How can a small protein grip a surface made largely of short side chains and exposed backbone, with a few rings and charges among them? That is the problem posed by this site on a bacterial Activator of Hsp90 ATPase homologue 1/2-like C-terminal domain-containing protein. The binding effects described here come from predictions on computed structures, and nothing has been measured.

Target sequence: MNEYVQGKDVRVQVTVGAPVERAFQVFTEQAHRWWPAPYRIGAGGERTDLVIEPKPGGRWYEVTDDGAECAWGTVLEWDAPHHLALSWAITPAFRPETDGAKASRVDVAFTADGPNRTVVTLVHSGLERHGSGWEQARDALAADGAWPGVLGSYAAVTDAV

Starting binder, a two-helix minibinder of 63 residues: DEFEEKREFFFEKIKETIEYYREQLEEYGSNPRSRRRFLRSFRHQLRFFLFLFYQFFLKKIRR

The two are predicted to dock like this:
């Protein structure tokens, strides 16, 4: 039984050694630093940026060295520094999803646990909206090297700054 | 050929993972908590790509 699977959802939690404002800032403004480089959705060359635009309706996308952009989703909610919601417009095959109705949802909550500690909780829900292959995608995203490892990298950057 | 393309894909992902975590440890590894977290993430991400390669290989054998 995978400890990160919660019914249809994936839930991962990490505690970082930073105040909530800094934990939110690193997550939203420094994603290129902590999102592992080999985890690409777009085709093409080397990723040079990973951008989350800081507003509802904003874009979430990767940029490659030729200047091309590959959308990952949109910003659904922006409640700085406590909560962010993103759509996940990425198919179960980990390619761009062109049908917005099939996008799932990622919620990230930032809860102060003291002046220099923040609990960061990620919940990936609505995965069944993707249709065929969604259970395999959930299980892949819940693997130690997927969301848990990605948040581990996020925490590593956050702890060092 | 499809098998050779997949083998090259996974080999490249393993190389990218090694290089990525080398760079992260160089930049952030002086902080002991950060070093532990990157080493753990590195181990998990290597296993993730090896698992994907293994699943692909088993499917090819079973065809």
């Amino acid at each position: 039984m995978n400890e990160y699977v919660q019914g249809k959802d994936v839930r991962v939690q990490v505690t970082v050694g930073a105040p909530v404002e800094r934990a939110f800032q690193v997550f939203t403004e420094q994603a290129h630093r902590w999102w592992p480089a080999p985890y690409r959705i777009g085709a093409g060359g080397e990723r040079t940026d990973l951008v989350i635009e800081p507003k509802p309706g904003g874009r979430w996308y990767e940029v490659t060295d030729d200047g091309a952009e590959c959308a990952w989703g949109t910003v659904l909610e922006w409640d700085a520094p406590h909560h962010l919601a993103l759509s996940w417009a990425i198919t179960p095959a980990f390619r761009p999803e062109t049908d917005g109705a099939k996008a799932s949802r990622v919620d990230v909550a930032f809860t102060a646990d003291g002046p220099n500690r923040t609990v960061v909780t990620l919940v990936h829900s609505g995965l069944e909206r993707h249709g065929s292959g969604w259970e395999q995608a959930r299980d892949a995203l819940a693997a130690d090297g997927a969301w848990p490892g990605v948040l581990g990298s996020y925490a590593a950057v956050t702890d060092a700054v | 050929d499809e098998f050779e393309e997949k083998r090259e894909f996974f080999f490249e992902k393993i190389k990218e993972t090694i290089e990525y975590y080398r760079e992260q440890l160089e930049e952030y590894g002086s902080n002991p908590r950060s070093r532990r977290r990157f080493l753990r993430s590195f181990r998990h991400q290597l296993r993730f790509f090896l698992f994907l390669f293994y699943q692909f290989f088993l499917k090819k054998i079973r065809r």

Every swap is in the binder. Each variant is made from, and compared with, the parent sequence, meaning the best design so far.

Problem. What happens with isoleucine in place of Arg33, tyrosine in place of Ser34 and tyrosine in place of Gln45, all in helix 2?

Solution. The combination is predicted to be very harmful, and no reliable bound arrangement emerges. In the parent sequence, binder Arg33 forms a salt bridge with target Asp159, Ser34 hydrogen-bonds to the backbone of target Ala156 and Ala160, and Gln45 rests against target Pro36 and Tyr39. Lost charge or added bulk could be responsible, but no swap can be singled out.

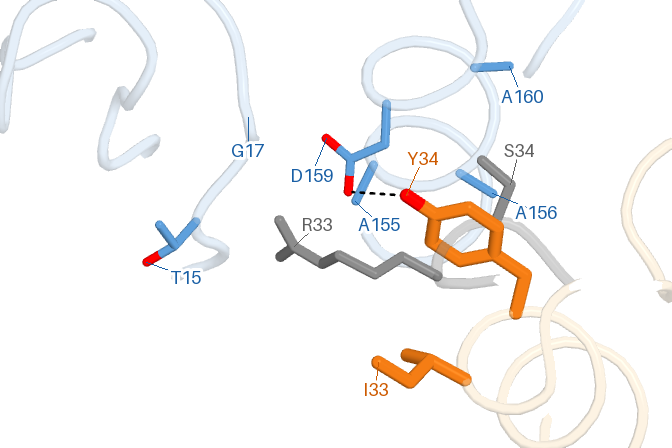
Tyrosine in place of Ser34 and isoleucine in place of Arg33 near target Ala156, Asp159 and Ala160, with old side chains gray, new ones orange and target residues blue. Dashes in these pictures mark polar contacts in a single prediction; the text goes by what most predictions agree on, which may be fewer bonds.

Problem. How does valine in place of Thr17, in helix 1, fare?

Solution. It is predicted to be harmful. Threonine only grazes target Pro38, whereas the similarly shaped, nonpolar valine settles against it. That added contact does not explain the setback.

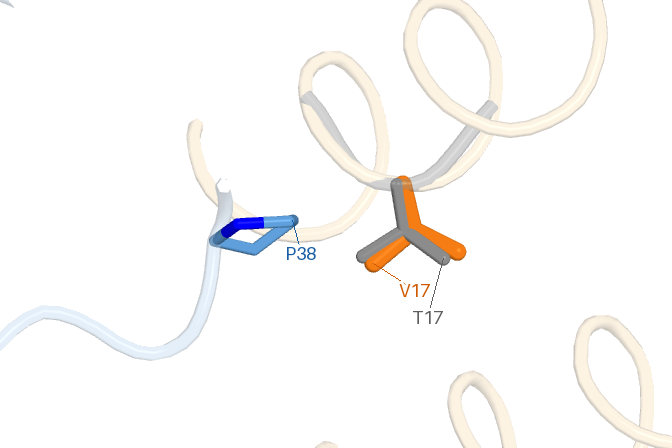
Valine in place of Thr17, beside target Pro38.

Problem. What about methionine in place of Gln24, also in helix 1?

Solution. This swap is predicted to be helpful and enters the parent sequence. Glutamine's hydrogen bond to the backbone of target Arg33 disappears, and methionine merely brushes that residue. Elsewhere, binder Glu16 gains a salt bridge with target Arg40, though binder Lys13 also nears that positive charge. A flexible, nonpolar side chain may suit this spot, but the contacts give no clear reason.

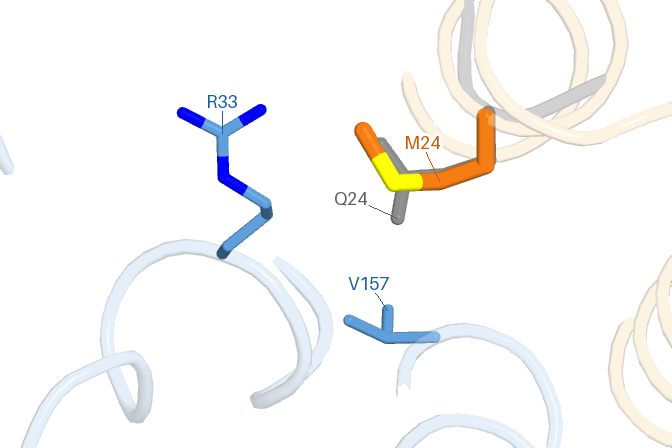
Methionine in place of Gln24, with target Arg33 and Val157.

Problem. What follows from proline in place of Ser41, within helix 2?

Solution. The prediction is very harmful, with no dependable docked structure. Serine lies against target Gly149 and hydrogen-bonds to its backbone. Proline cannot donate that bond and, probably more importantly, tends to distort helices.

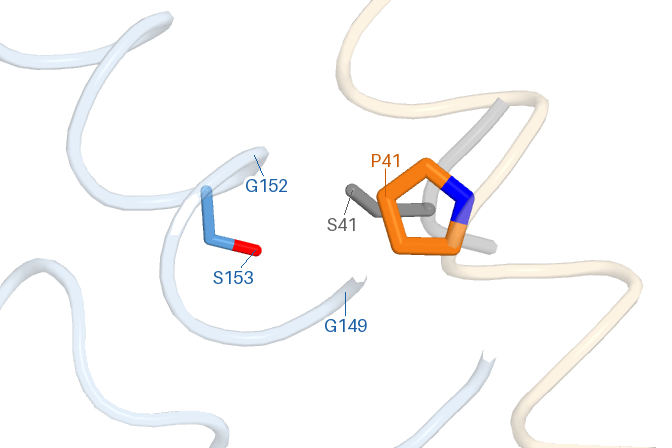
Proline in place of Ser41, near target Gly149, Gly152 and Ser153.

Problem. Consider isoleucine in place of Tyr20, glutamine in place of Met24 and asparagine in place of Ser41. What is their joint effect?

Solution. They are predicted to be severely harmful, leaving the binder's placement uncertain. The variant removes a ring that lies on target Pro36 and Ala37, undoes the helpful methionine swap and enlarges the residue facing target Gly149. Any of these could contribute.

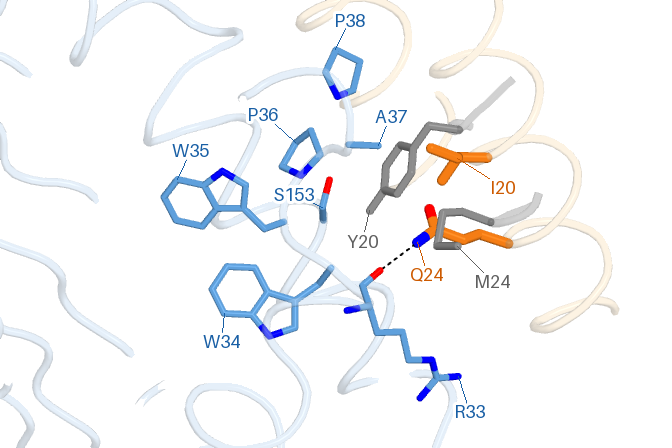
Isoleucine in place of Tyr20 and glutamine in place of Met24, near target Arg33 through Pro38 and Ser153.

Problem. What does threonine in place of Tyr21 do in helix 1?

Solution. It is predicted to be harmful. Tyrosine hydrogen-bonds to target Ser153, while threonine makes no lasting contact with the target. Both carry a hydroxyl, so reach is probably what matters.

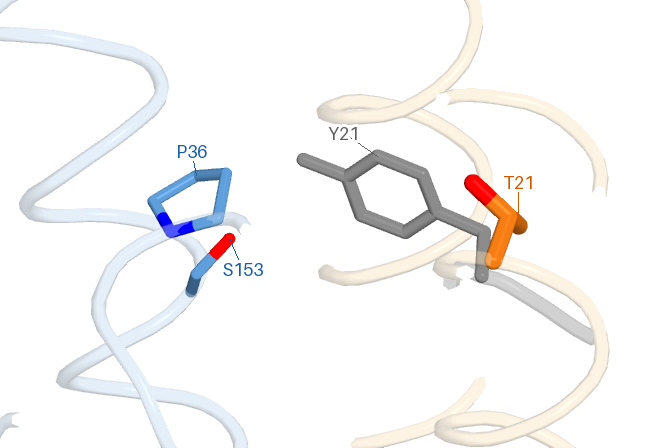
Threonine in place of Tyr21, with target Pro36 and Ser153.

Problem. How does leucine in place of Phe38, in helix 2, compare?

Solution. Leucine is predicted to be helpful and is carried forward. Phenylalanine touches target Ser153 and Ala156, and leucine retains only the Ala156 contact. A smaller hydrophobic group may fit more comfortably against this target helix.

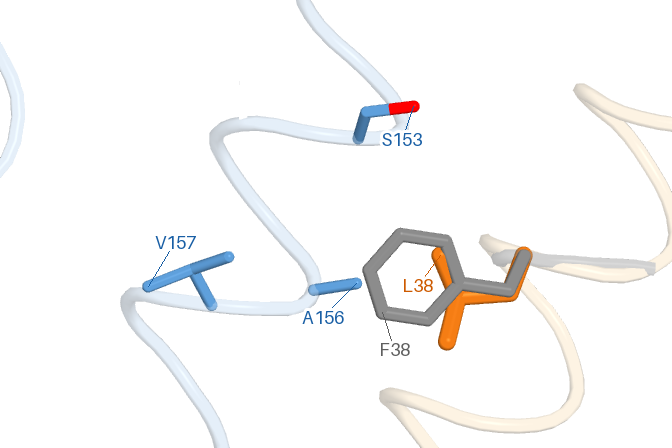
Leucine in place of Phe38, facing target Ser153, Ala156 and Val157.

Problem. What is the effect of glutamine in place of Glu16, in helix 1?

Solution. The swap is predicted to be harmless but brings no gain, so it is not kept. Contact with target Pro38 survives, while the salt bridge with target Arg40 goes. Binder Lys13 also ceases to sit near that arginine, so lost attraction and relieved repulsion may cancel.

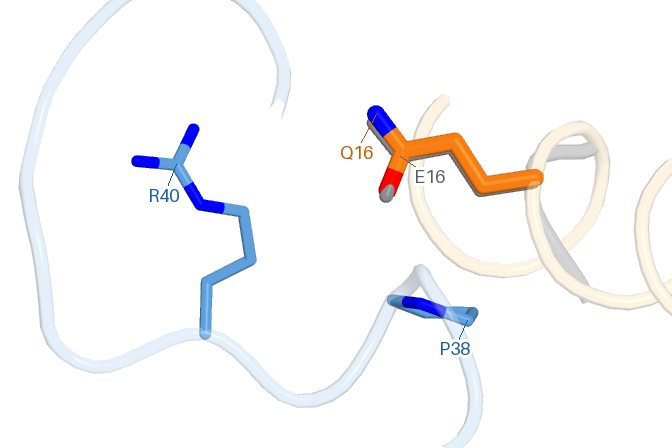
Glutamine in place of Glu16, beside target Pro38 and Arg40.

Problem. And phenylalanine in place of Tyr20, one turn along?

Solution. This too is predicted to be harmless, and the parent sequence stays. Without the hydroxyl, hydrogen bonds to the backbone of target Arg33 and Trp34 vanish, but the ring lies along target Trp34, Trp35, Pro36 and Ala37. Nonpolar contact apparently compensates.

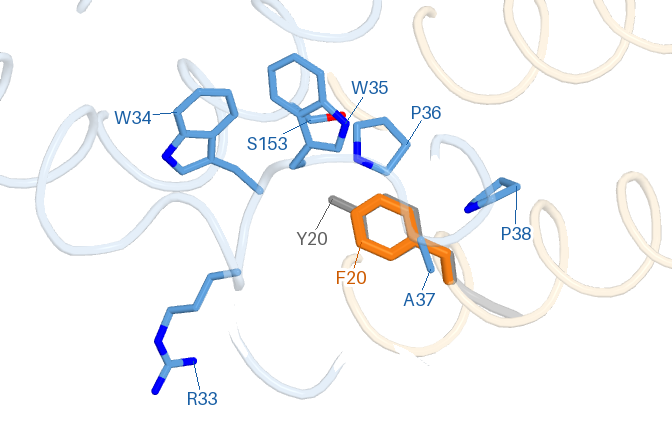
Phenylalanine in place of Tyr20, with target Arg33 through Pro38 and Ser153.

Problem. What comes of aspartate in place of Ser34, early in helix 2?

Solution. Aspartate is predicted to be very harmful. It loses serine's hydrogen bonds to the target backbone and puts a negative charge beside target Asp159. Repulsion plausibly shifts the binder, since its Tyr20, Tyr21 and Asn31 also lose hydrogen bonds. A new salt bridge between binder Arg40 and target Asp144 does not rescue the variant.

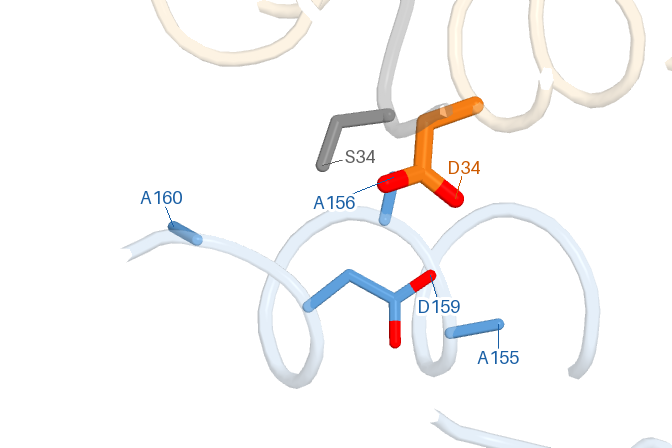
Aspartate in place of Ser34, near target Ala155, Ala156, Asp159 and Ala160.

Problem. What if tyrosine in place of Phe10, phenylalanine in place of Tyr20 and phenylalanine in place of Arg62 come together?

Solution. The set is predicted to be helpful, and all three join the parent sequence. Binder positions 10 and 62 have no persistent target contact before or after, and Phe20 again lies along target Trp34 through Ala37. Binder Lys13 now leans on target Pro38, and Gln45 hydrogen-bonds to the backbone of target Gly145. Since Phe20 alone made no difference, the other swaps may act indirectly, but credit cannot be assigned.

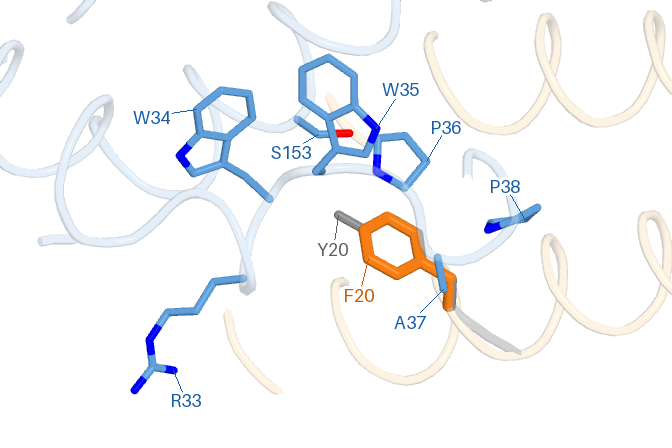
Phenylalanine in place of Tyr20, alongside target Arg33 through Pro38 and Ser153.

Problem. How does aspartate in place of His44, in helix 2, turn out?

Solution. It is predicted to be harmless, though it is not adopted. Both residues touch target Asp144, and aspartate brings a like charge close to it. Binder Gln45 loses its backbone hydrogen bond, while Phe48 gains contact with target Ala143. The contacts do not explain why this charge pairing is tolerated.

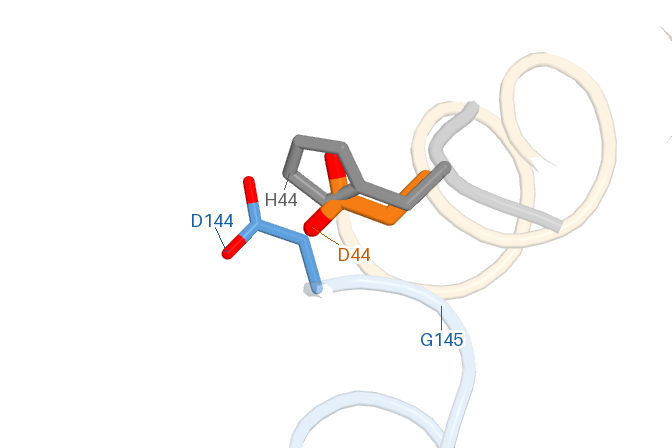
Aspartate in place of His44, beside target Asp144 and Gly145.

Problem. What does glutamine in place of Glu16 do in the current parent sequence?

Solution. Again the prediction is harmless, and glutamate stays. Contact with target Pro38 persists, while target Arg40 loses both the salt bridge and its closeness to binder Lys13. That bridge appears dispensable.

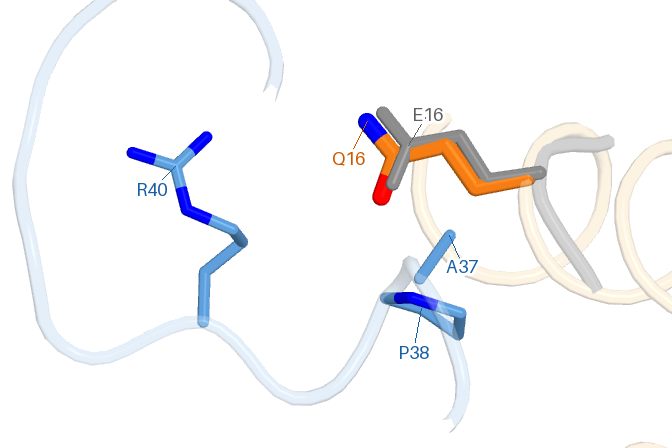
Glutamine in place of Glu16, with target Ala37, Pro38 and Arg40.

Problem. What results from valine in place of Thr17, alanine in place of Ser34 and leucine in place of Gln55?

Solution. Together they are predicted to be harmless, and none is retained. Valine meets target Pro38, while binder position 55 stays clear of the target. Alanine still touches target Ala156 without serine's hydrogen bond, suggesting that a small, uncharged residue can suffice there.

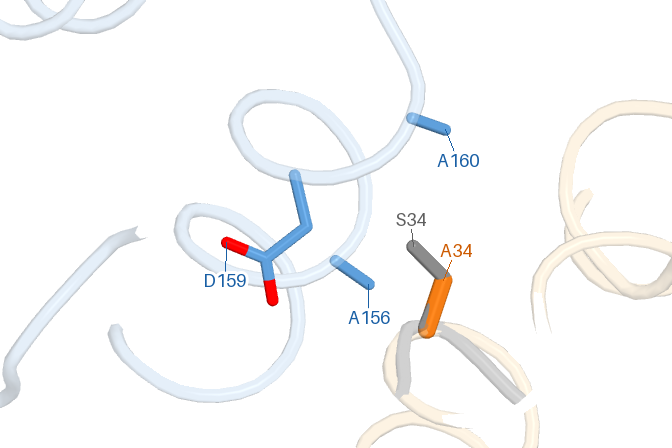
Alanine in place of Ser34, near target Ala156, Asp159 and Ala160.

Problem. How do alanine in place of Tyr28, lysine in place of Arg40 and tryptophan in place of Phe49 fare together?

Solution. This variant is predicted to be very harmful. Alanine gives up tyrosine's contacts with target Val157 and Ala160, and lysine loses arginine's faint touch on target Tyr4. Tryptophan, like phenylalanine, rests on target Pro38 and Tyr39. Losing the Tyr28 ring is a plausible cause, but it is not tested alone.

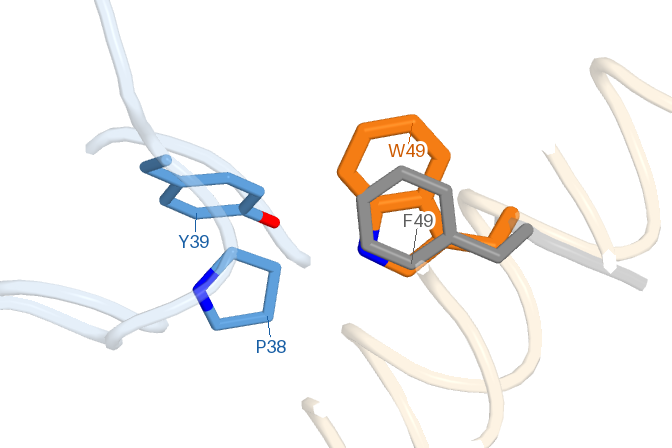
Tryptophan in place of Phe49, against target Pro38 and Tyr39.

Problem. What about valine in place of Thr17 by itself, in this parent sequence?

Solution. Here it is predicted to be harmless and is not kept. Valine again makes closer contact with target Pro38 without any benefit. The swap was harmful earlier, so its effect seems to depend on the surrounding sequence.

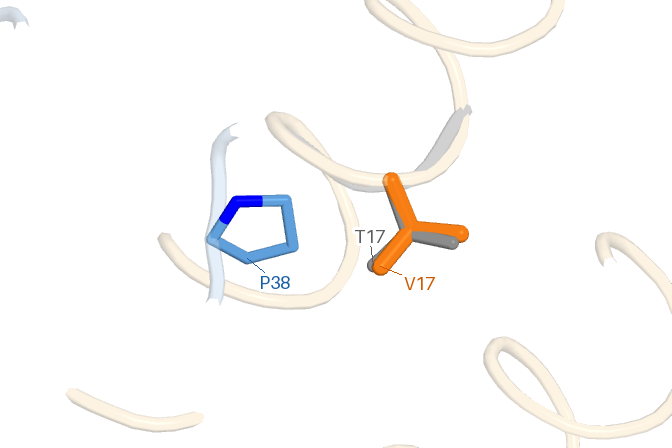
Valine in place of Thr17, next to target Pro38.

Problem. What happens with alanine in place of Ser41, in helix 2?

Solution. Alanine is predicted to be harmless, and the parent sequence stands. It stays against target Gly149 without serine's hydrogen bond. This suggests that proline's trouble lay in its shape or its effect on the helix.

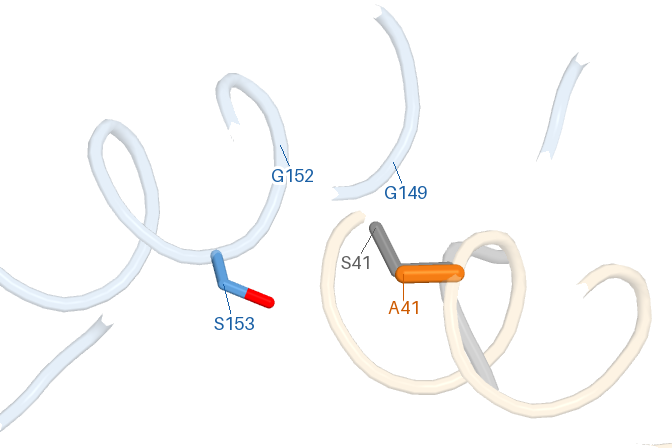
Alanine in place of Ser41, near target Gly149, Gly152 and Ser153.

Problem. What is the effect of glutamate in place of Arg36, in the same helix?

Solution. The charge reversal is predicted to be harmless and is not carried forward. Neither side chain holds a contact with the target, which probably explains the tolerance.

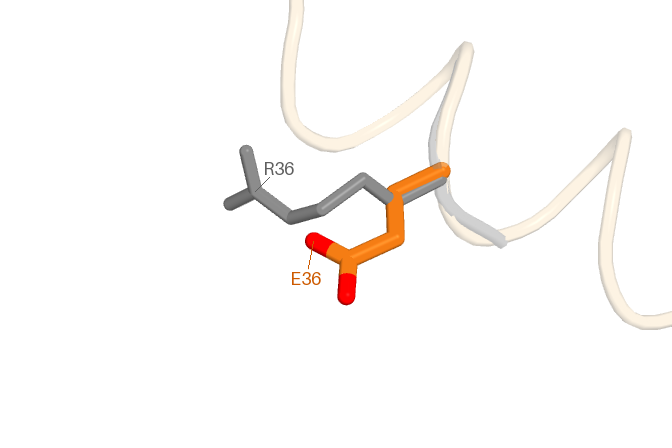
Glutamate in place of Arg36, with no target residue close enough to be drawn.

Problem. How does serine in place of Phe20, in helix 1, compare?

Solution. Serine is predicted to be strongly harmful. The ring's contacts along target Trp34 through Ala37 shrink to a slight touch on Ala37, and binder Gln45 loses its hydrogen bond to target Gly145. Since tyrosine and phenylalanine both serve here, a broad ring is probably what this surface needs.

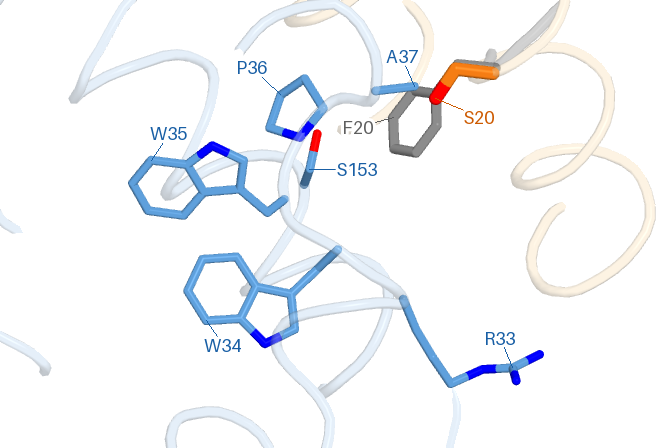
Serine in place of Phe20, with target Arg33 through Ala37 and Ser153.

The best design overall carries Tyr10, Phe20, Met24, Leu38 and Phe62. It is predicted to be a large improvement on the start, with a confidently modelled interface.

Final binder: DEFEEKREFYFEKIKETIEFYREMLEEYGSNPRSRRRLLRSFRHQLRFFLFLFYQFFLKKIFR

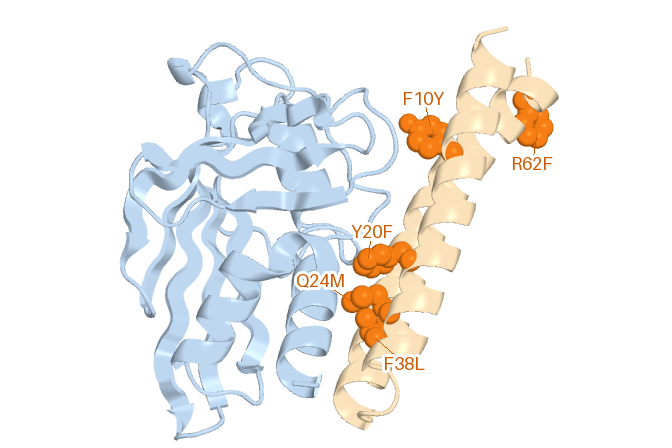
The whole final complex, with the target pale blue, the binder pale orange and side chains that differ from the start as orange spheres.

What, then, does this target want? In helix 1, the predictions favor an aromatic ring at binder position 20 against target Trp34 through Ala37, tyrosine at 21 to reach target Ser153, and methionine over glutamine at 24. Tyr28, against target Val157 and Ala160, looks worth keeping, on weaker evidence. In helix 2, they favor leucine over phenylalanine at 38, and small, uncharged residues at 34 and 41, facing target Ala156 and Gly149.

The modelled interface also uses binder Arg33 and Arg37 against target Asp159, Glu27 against target Arg33, and Lys13, Gln45 and Phe49 around target Pro38 and Tyr39, though none is tested alone. Binder positions 16, 36 and 44 tolerate the charge changes tried. The predictions argue against a short polar residue at 20 or 21, proline at 41 and a negative charge at 34, beside target Asp159.